The target is a bacterial PAS domain-containing protein.

Target sequence: MTARPAFFDRLQGWWDGRAVGGRPPHRDALSPVEIMPMLPHLLMLDLTGPAPRVLWAGTAVKEALGGNPGDRPLDRTPLGGPEAVGALAHMIAEARPVEARLGGRPALLCPLADDNGAVTAALAGLAQPDP

Starting binder: HVRIFKTFRGLLRALLRIHREDPGLSPAQLIEIADIGLALRKFKFGKYDPEDLRLFREFKEELAR

Here is the predicted structure of the unmutated complex.
Amino acid sequence: MTARPAFFDRLQGWWDGRAVGGRPPHRDALSPVEIMPMLPHLLMLDLTGPAPRVLWAGTAVKEALGGNPGDRPLDRTPLGGPEAVGALAHMIAEARPVEARLGGRPALLCPLADDNGAVTAALAGLAQPDP
Amino acid sequence: HVRIFKTFRGLLRALLRIHREDPGLSPAQLIEIADIGLALRKFKFGKYDPEDLRLFREFKEELAR
């Protein structure tokens, strides 16, 4: 069992500080400057449509995947598949950060809401795989 | 405390201030942050604003000086 990446605590802390009454923060409240220390390890998912899409990914994520997964359907990236679908469904149902795996990698999935309070985006931290 | 920025120009102005005052951040890191800010605005509005694209280009040129 792999130790939880330290930046997951920082990402969780960001989410906790922005949640109102434990509900997901509005997706427009994300400030890139606030997430700067973690940013290389982050990616954002667009959940507004029937299938998740990657909006952007940090430099470490791009390097780990061998390319920029941004502006693509998640299932067209190495992070896609049934594991990711299940993880995102779980995150949506909980409406709070959940630990999961994306593409076999440990991830922290943080839900973000729209004006109606529906989870329509996620901010995810992606760890390196174990050696 | 980091302020929530209402405009892309405001974000870029803040990043240039950080560049001058905190030498621990590289131009590449600042560009990455700006690029994400641009992507967030596209997500919010459904398309890239030509003014945002122009400002991003100018920001990158300024950091390269």

All structures and effects on binding described here are computed predictions, plausible as estimates but not measured.

## Round 1: I4W+I33W

Two binder isoleucines became tryptophan. Ile4, in the N-terminal loop, had grazed target Ala29, while Ile33 in helix 2 rested on target Pro32 and Met36. The variant ranked lower, so the starting design stayed. It could not be placed reliably on the target, perhaps because one or both large rings did not fit.

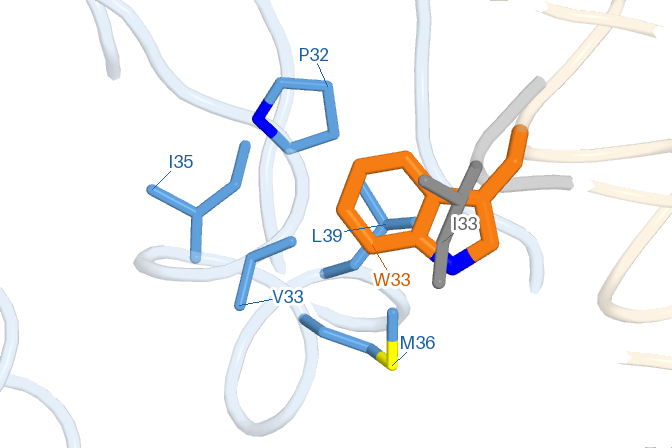
I33W near target Pro32 and Met36, with the old side chain gray, the new one orange and target residues blue. Only one of the repeated predictions is pictured each time, with dashes for its possible hydrogen bonds; the text follows the consensus of the predictions, so the two can differ.

## Round 2: I36F

Binder Ile36, in helix 2, lay against target Pro32, Leu39 and Trp56. Replacing it with phenylalanine gave a large predicted gain and was carried forward. The ring kept those partners and added target Leu30, Ile35 and Met44, probably filling a hydrophobic pocket that isoleucine had only partly occupied. Nearby, binder Glu32 gained target Pro40 and Trp56, and binder Ile33 reached target Leu39.

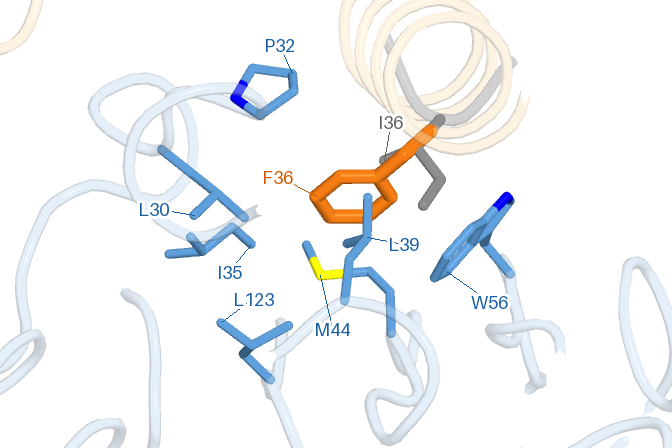
I36F among target Leu30, Pro32, Ile35, Leu39, Met44 and Trp56.

## Round 3: H1S+I33A

Binder His1 had no stable partner, whereas Ile33 now touched target Pro32, Met36 and Leu39. With serine and alanine in their places, the variant ranked higher and became the best design so far.

Ser1 stayed free and Ala33 kept only Met36, but binder Leu11 met target Pro32 and binder Leu30 met target Met36. A smaller residue at 33 may have let the helices settle closer, though neither change was tested alone.

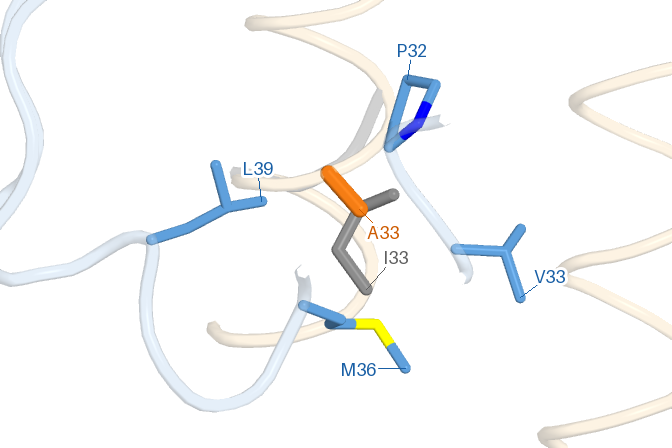
I33A beside target Pro32, Met36 and Leu39.

## Round 4: L15V+G37W

Binder Leu15 in helix 1 contacted target Val33, and Gly37 in helix 2 just brushed target Pro32. Shortening the first and enlarging the second was predicted to diminish binding sharply, and the pair was dropped.

Val15 lost its partner. Trp37 reached target Leu30 and Pro32, but binder Leu11 and Leu40 came off that proline, and binder Phe43 off target Met44. The indole may have acted as a wedge, with the shorter valine possibly adding to the cost.

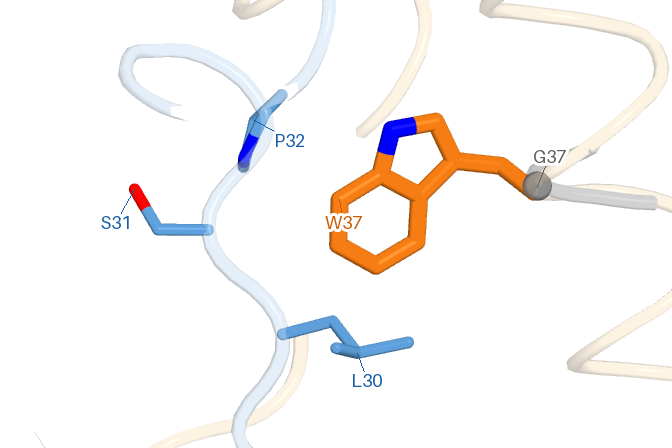
G37W next to target Leu30, Ser31 and Pro32.

## Round 5: R3E+I4V

In the binder's loop, Arg3 skimmed target Asp28, Ala29 and Leu30, while Ile4 lay against Asp28 and shared a backbone hydrogen bond with it. The predicted effect of changing both was neutral, so neither change was kept. Glu3 made only faint contact with Asp28 and Val4 had no lasting partner, suggesting that this loop contact contributed little here.

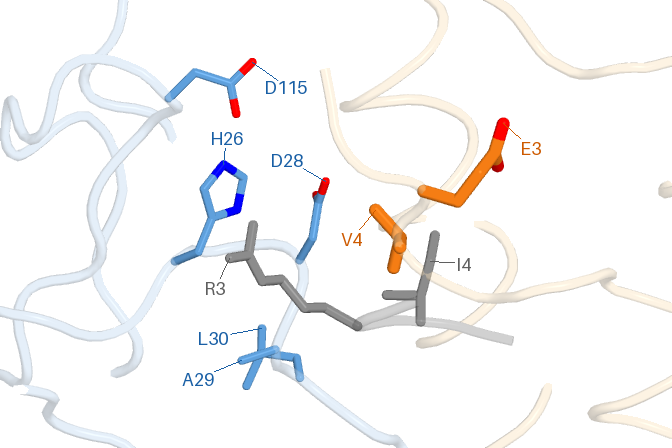
R3E+I4V near target Asp28, Ala29 and Leu30.

## Round 6: L11V+Q29D

Binder Leu11 in helix 1 sat on target Pro32, and Gln29 in helix 2 lightly touched target Met36. This variant ranked level with the best design so far and was set aside. Val11 and Asp29 preserved those contacts, which may explain the tie, although binder Ile18 lost target Val33.

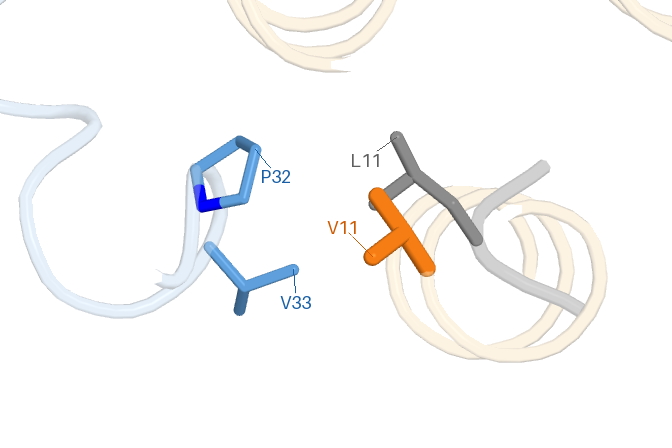
L11V beside target Pro32 and Val33.

## Round 7: I18L

Leucine replaced binder Ile18, a helix 1 residue resting on target Val33. Predicted binding hardly moved, and isoleucine stayed. Leu18 only grazed target Val33 and Met36, so a close fit here seemed dispensable.

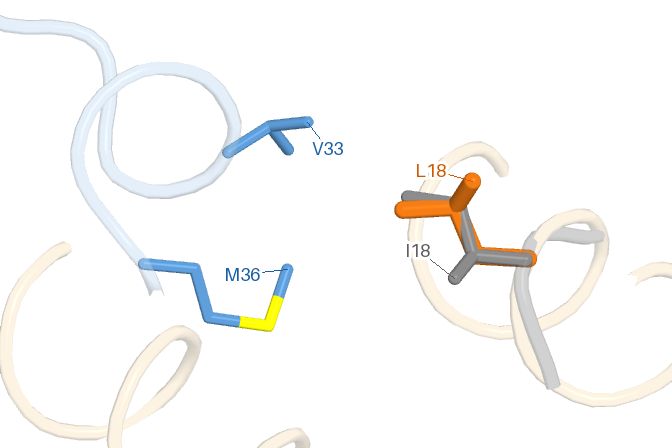
I18L near target Val33 and Met36.

## Round 8: A14E

Binder Ala14, also in helix 1, had no consistent contact with the target. Glutamate was expected neither to enhance nor to reduce affinity and was not adopted. It just reached target Val33, and its charge could presumably remain in water.

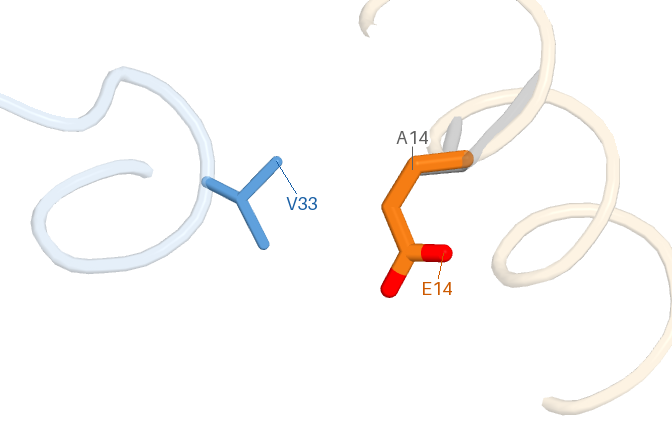
A14E next to target Val33.

## Round 9: F36I+F43Q

Both phenylalanines of binder helix 2 were replaced. Phe36 had occupied the pocket around target Leu39, Met44 and Trp56, and Phe43 had contacted target Arg27, Met44, Asp46, Thr48, Leu55 and Ala121. The result was a large predicted loss, so both rings stayed.

Ile36 held only Leu39 and Trp56, and Gln43 only Leu55. Target Trp56 lost its contact with binder Glu32 and its hydrogen bond to binder Asp35. Binder Leu40 also left target Pro32, although binder Ile18 gained target Met36. Round 2 suggests that F36I accounted for at least part of the loss. A polar amide was probably a poor substitute for Phe43 too, but its share was not isolated.

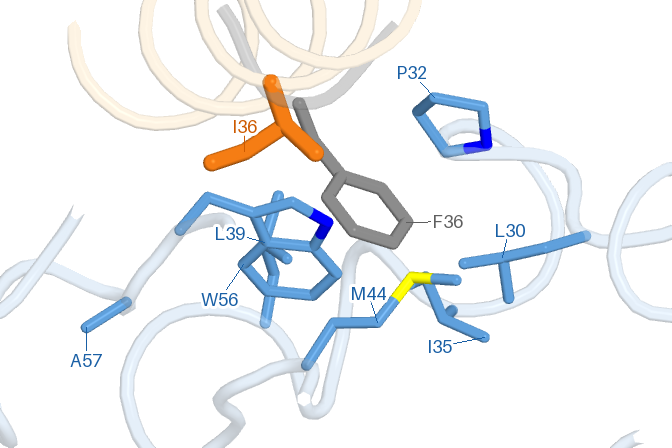
F36I among target Leu30, Pro32, Ile35, Leu39, Met44 and Trp56.

## Round 10: R3V

Binder Arg3, loosely touching target Asp28, Ala29 and Leu30, was changed alone to valine. The ranking was essentially unchanged, and valine was not kept. Val3 merely brushed target Ser31, implying that arginine's charge had offered little despite the nearby aspartate.

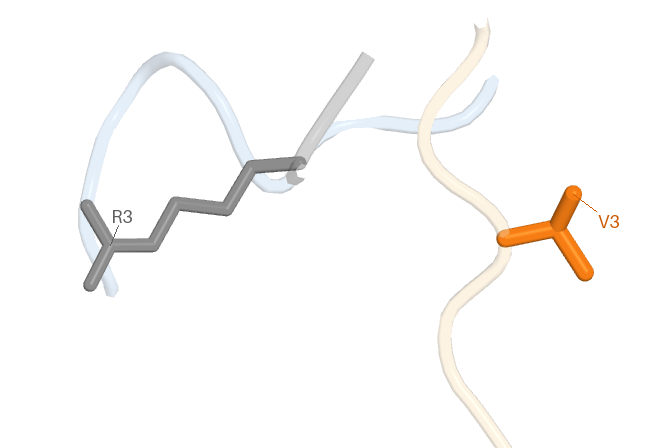
R3V, with the old binder laid onto the new pose and no target residue close enough to draw.

## Round 11: A39V+K42F

On binder helix 2, Ala39 touched target Trp56 and Lys42 formed a salt bridge with target Asp71. The two changes brought no clear predicted gain or loss and were left out. Val39 added target Leu55 and binder Ile18 reached target Met36, while Phe42 found no regular partner. Either the salt bridge was worth little, as is common for exposed ones, or the added packing offset its loss.

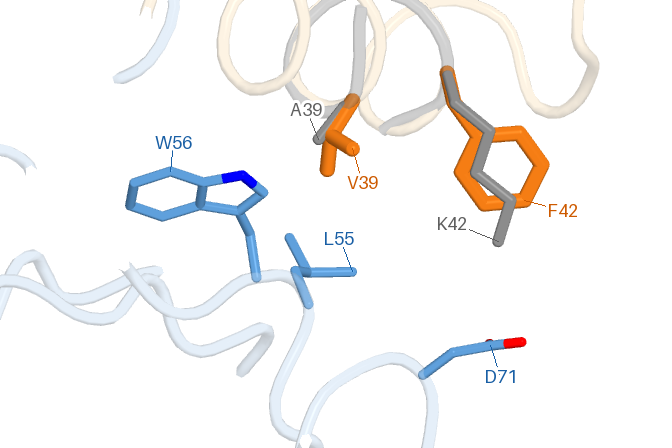
A39V+K42F near target Leu55, Trp56 and Asp71.

## Round 12: L11K+L40M

Binder Leu11 and Leu40, one on each helix, both touched target Pro32, and Leu40 also met target Leu30. Substituting lysine and methionine had a negative predicted effect, so the leucines remained.

Lys11 made no lasting contact, and Met40 shifted to target Met44, which binder Phe43 no longer touched. Stripping hydrophobic cover from the proline is a plausible cause, and either change could have contributed.

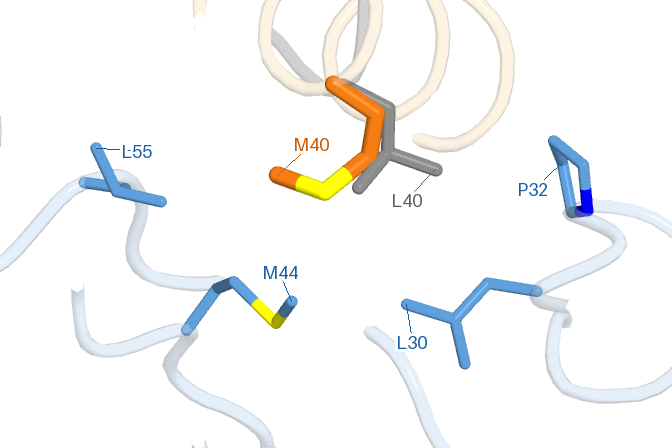
L40M among target Leu30, Pro32, Met44 and Leu55.

## Round 13: K44R

Binder Lys44 in helix 2 lay against target Asp28 and formed a salt bridge with it. Arginine ranked about the same, and lysine was retained. Arg44 made the same interactions, so either positive side chain appeared to serve.

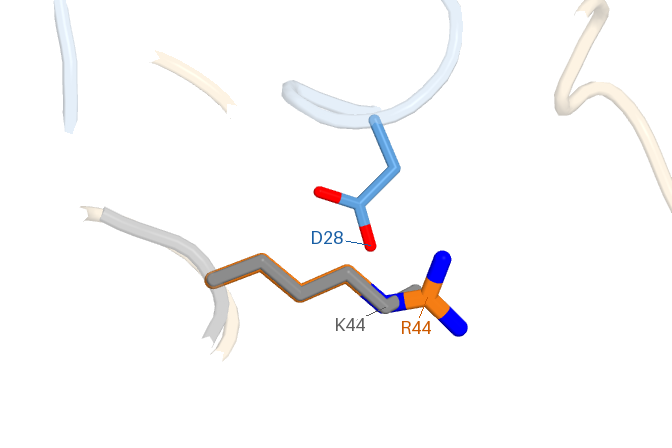
K44R beside target Asp28.

## Round 14: R3Y+A33L

Tyrosine replaced binder Arg3, with its faint contacts around target Asp28, and leucine replaced Ala33, which touched target Met36. The pair was expected to reduce affinity and was discarded.

Tyr3 had no stable partner. Leu33 reached target Pro32, Met36 and Leu39, and binder Glu32 gained packing with target Thr59. However, binder Leu11, Ile18 and Leu30 lost target Pro32, Val33 and Met36, respectively. This roughly mirrored round 3, suggesting that bulk at 33 held its neighbours away, though tyrosine may also have mattered.

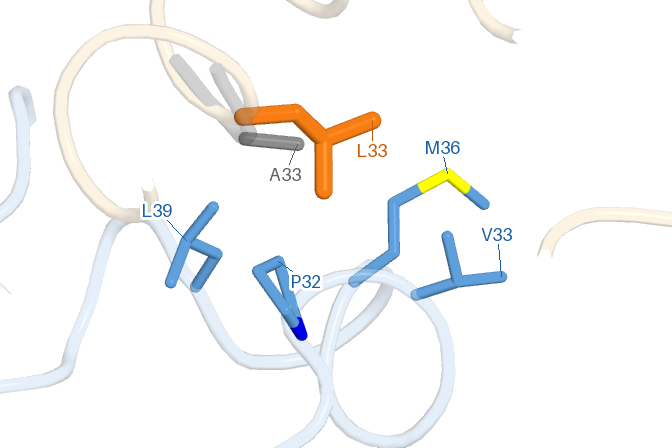
A33L beside target Pro32, Val33, Met36 and Leu39.

## Round 15: L11Y

Binder Leu11, on target Pro32, became tyrosine. Predicted affinity held steady, and the change was not taken forward. Tyr11 still covered the proline, as valine had. Binder Ile4, Phe5 and Glu32 gained contacts with target Pro32, Asp28 and Thr59, respectively, while binder Ala33 lost target Met36 and binder Phe36 lost target Ile35. These shifts may have cancelled out.

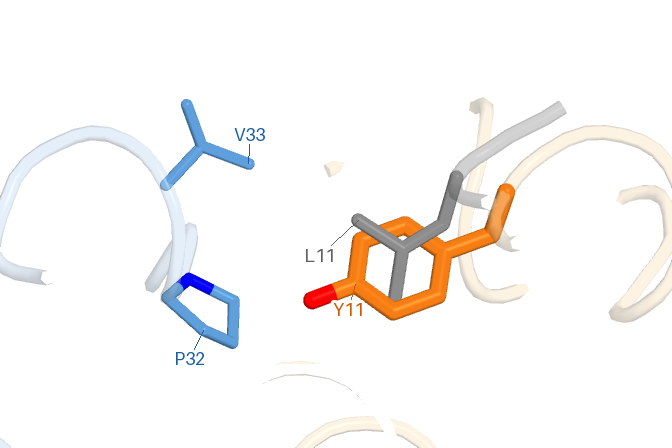
L11Y near target Pro32 and Val33.

## Round 16: I4V+I18M

Binder Ile4 was hydrogen-bonded through its backbone to target Asp28, and Ile18 leaned on target Val33. With both changed, the variant ranked alongside the best design so far without replacing it. Val4 moved to target Ala29, and Met18 spanned target Val33 and Met36. Both positions again appeared tolerant of other nonpolar residues.

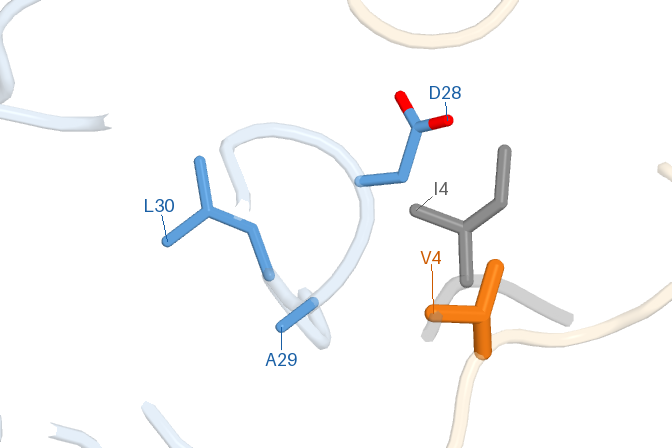
I4V near target Asp28, Ala29 and Leu30.

## Round 17: R3M+L25V

Two binder loop residues with only glancing contacts were changed: Arg3, near target Asp28, Ala29 and Leu30, and Leu25, near target Met36. Together the changes were predicted to boost binding, and both were kept.

Met3 settled against Asp28 and Val25 against Met36. Binder Ser1 formed a hydrogen bond to target Asp28 and a backbone hydrogen bond to target Asp115, and binder Phe5 reached target Pro32. Binder Ile18 lost target Val33, and binder Lys42 lost its salt bridge to target Asp71. Better seating of the loops probably outweighed those losses, but the credit cannot be divided between the changes.

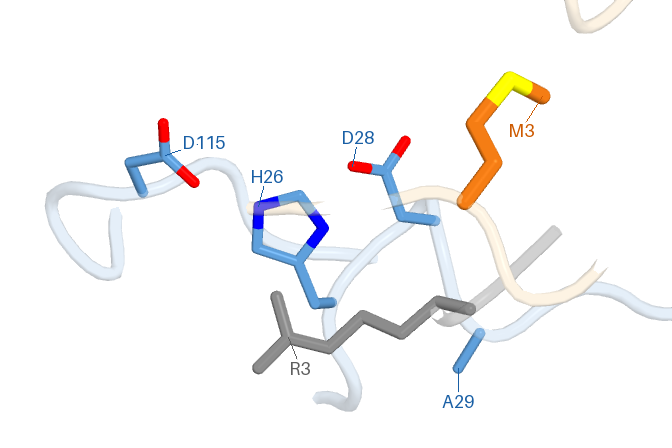
R3M near target His26, Asp28, Ala29 and Asp115.

## What the predictions favor

The best design overall came from round 17. It carried H1S+R3M+L25V+I33A+I36F and ranked far higher than the start, with a confidently predicted interface.

Final binder: SVMIFKTFRGLLRALLRIHREDPGVSPAQLIEAADFGLALRKFKFGKYDPEDLRLFREFKEELAR

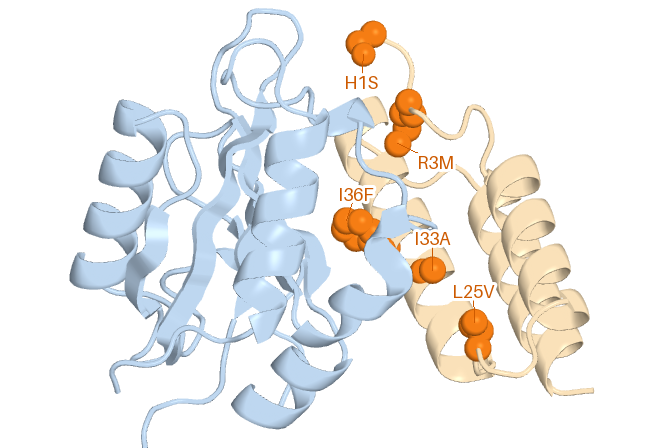
The final complex, with the target pale blue, the binder pale orange and side chains that differ from the start as orange spheres.

The predictions favor an interface carried by the hydrophobic face of binder helix 2. The clearest preference is phenylalanine at 36, in the pocket lined by target Leu30, Pro32, Ile35, Leu39, Met44 and Trp56. Paired changes give less direct support for phenylalanine at 43, leucine at 40, and small residues at 33 and 37. From helix 1, position 11 can cover target Pro32 with leucine, valine or tyrosine.

Around this core, the modelled polar contacts link binder Glu32 to the backbone of target Thr59, binder Asp35 to target Trp56, and lysine or arginine at 44 to target Asp28. Of these, only 44 was varied. Binder Met3 and Val25 are favored as a pair in the loops, while positions 4, 14, 18, 29, 39 and 42 tolerated some variation.

The changes to avoid are those found in lower-ranked variants: bulk at 33 or 37, removal of the helix 2 rings, and replacements that uncover target Pro32. A larger side chain can gain contacts of its own while its neighbours lose theirs, so the predicted fit of the whole face is the better guide.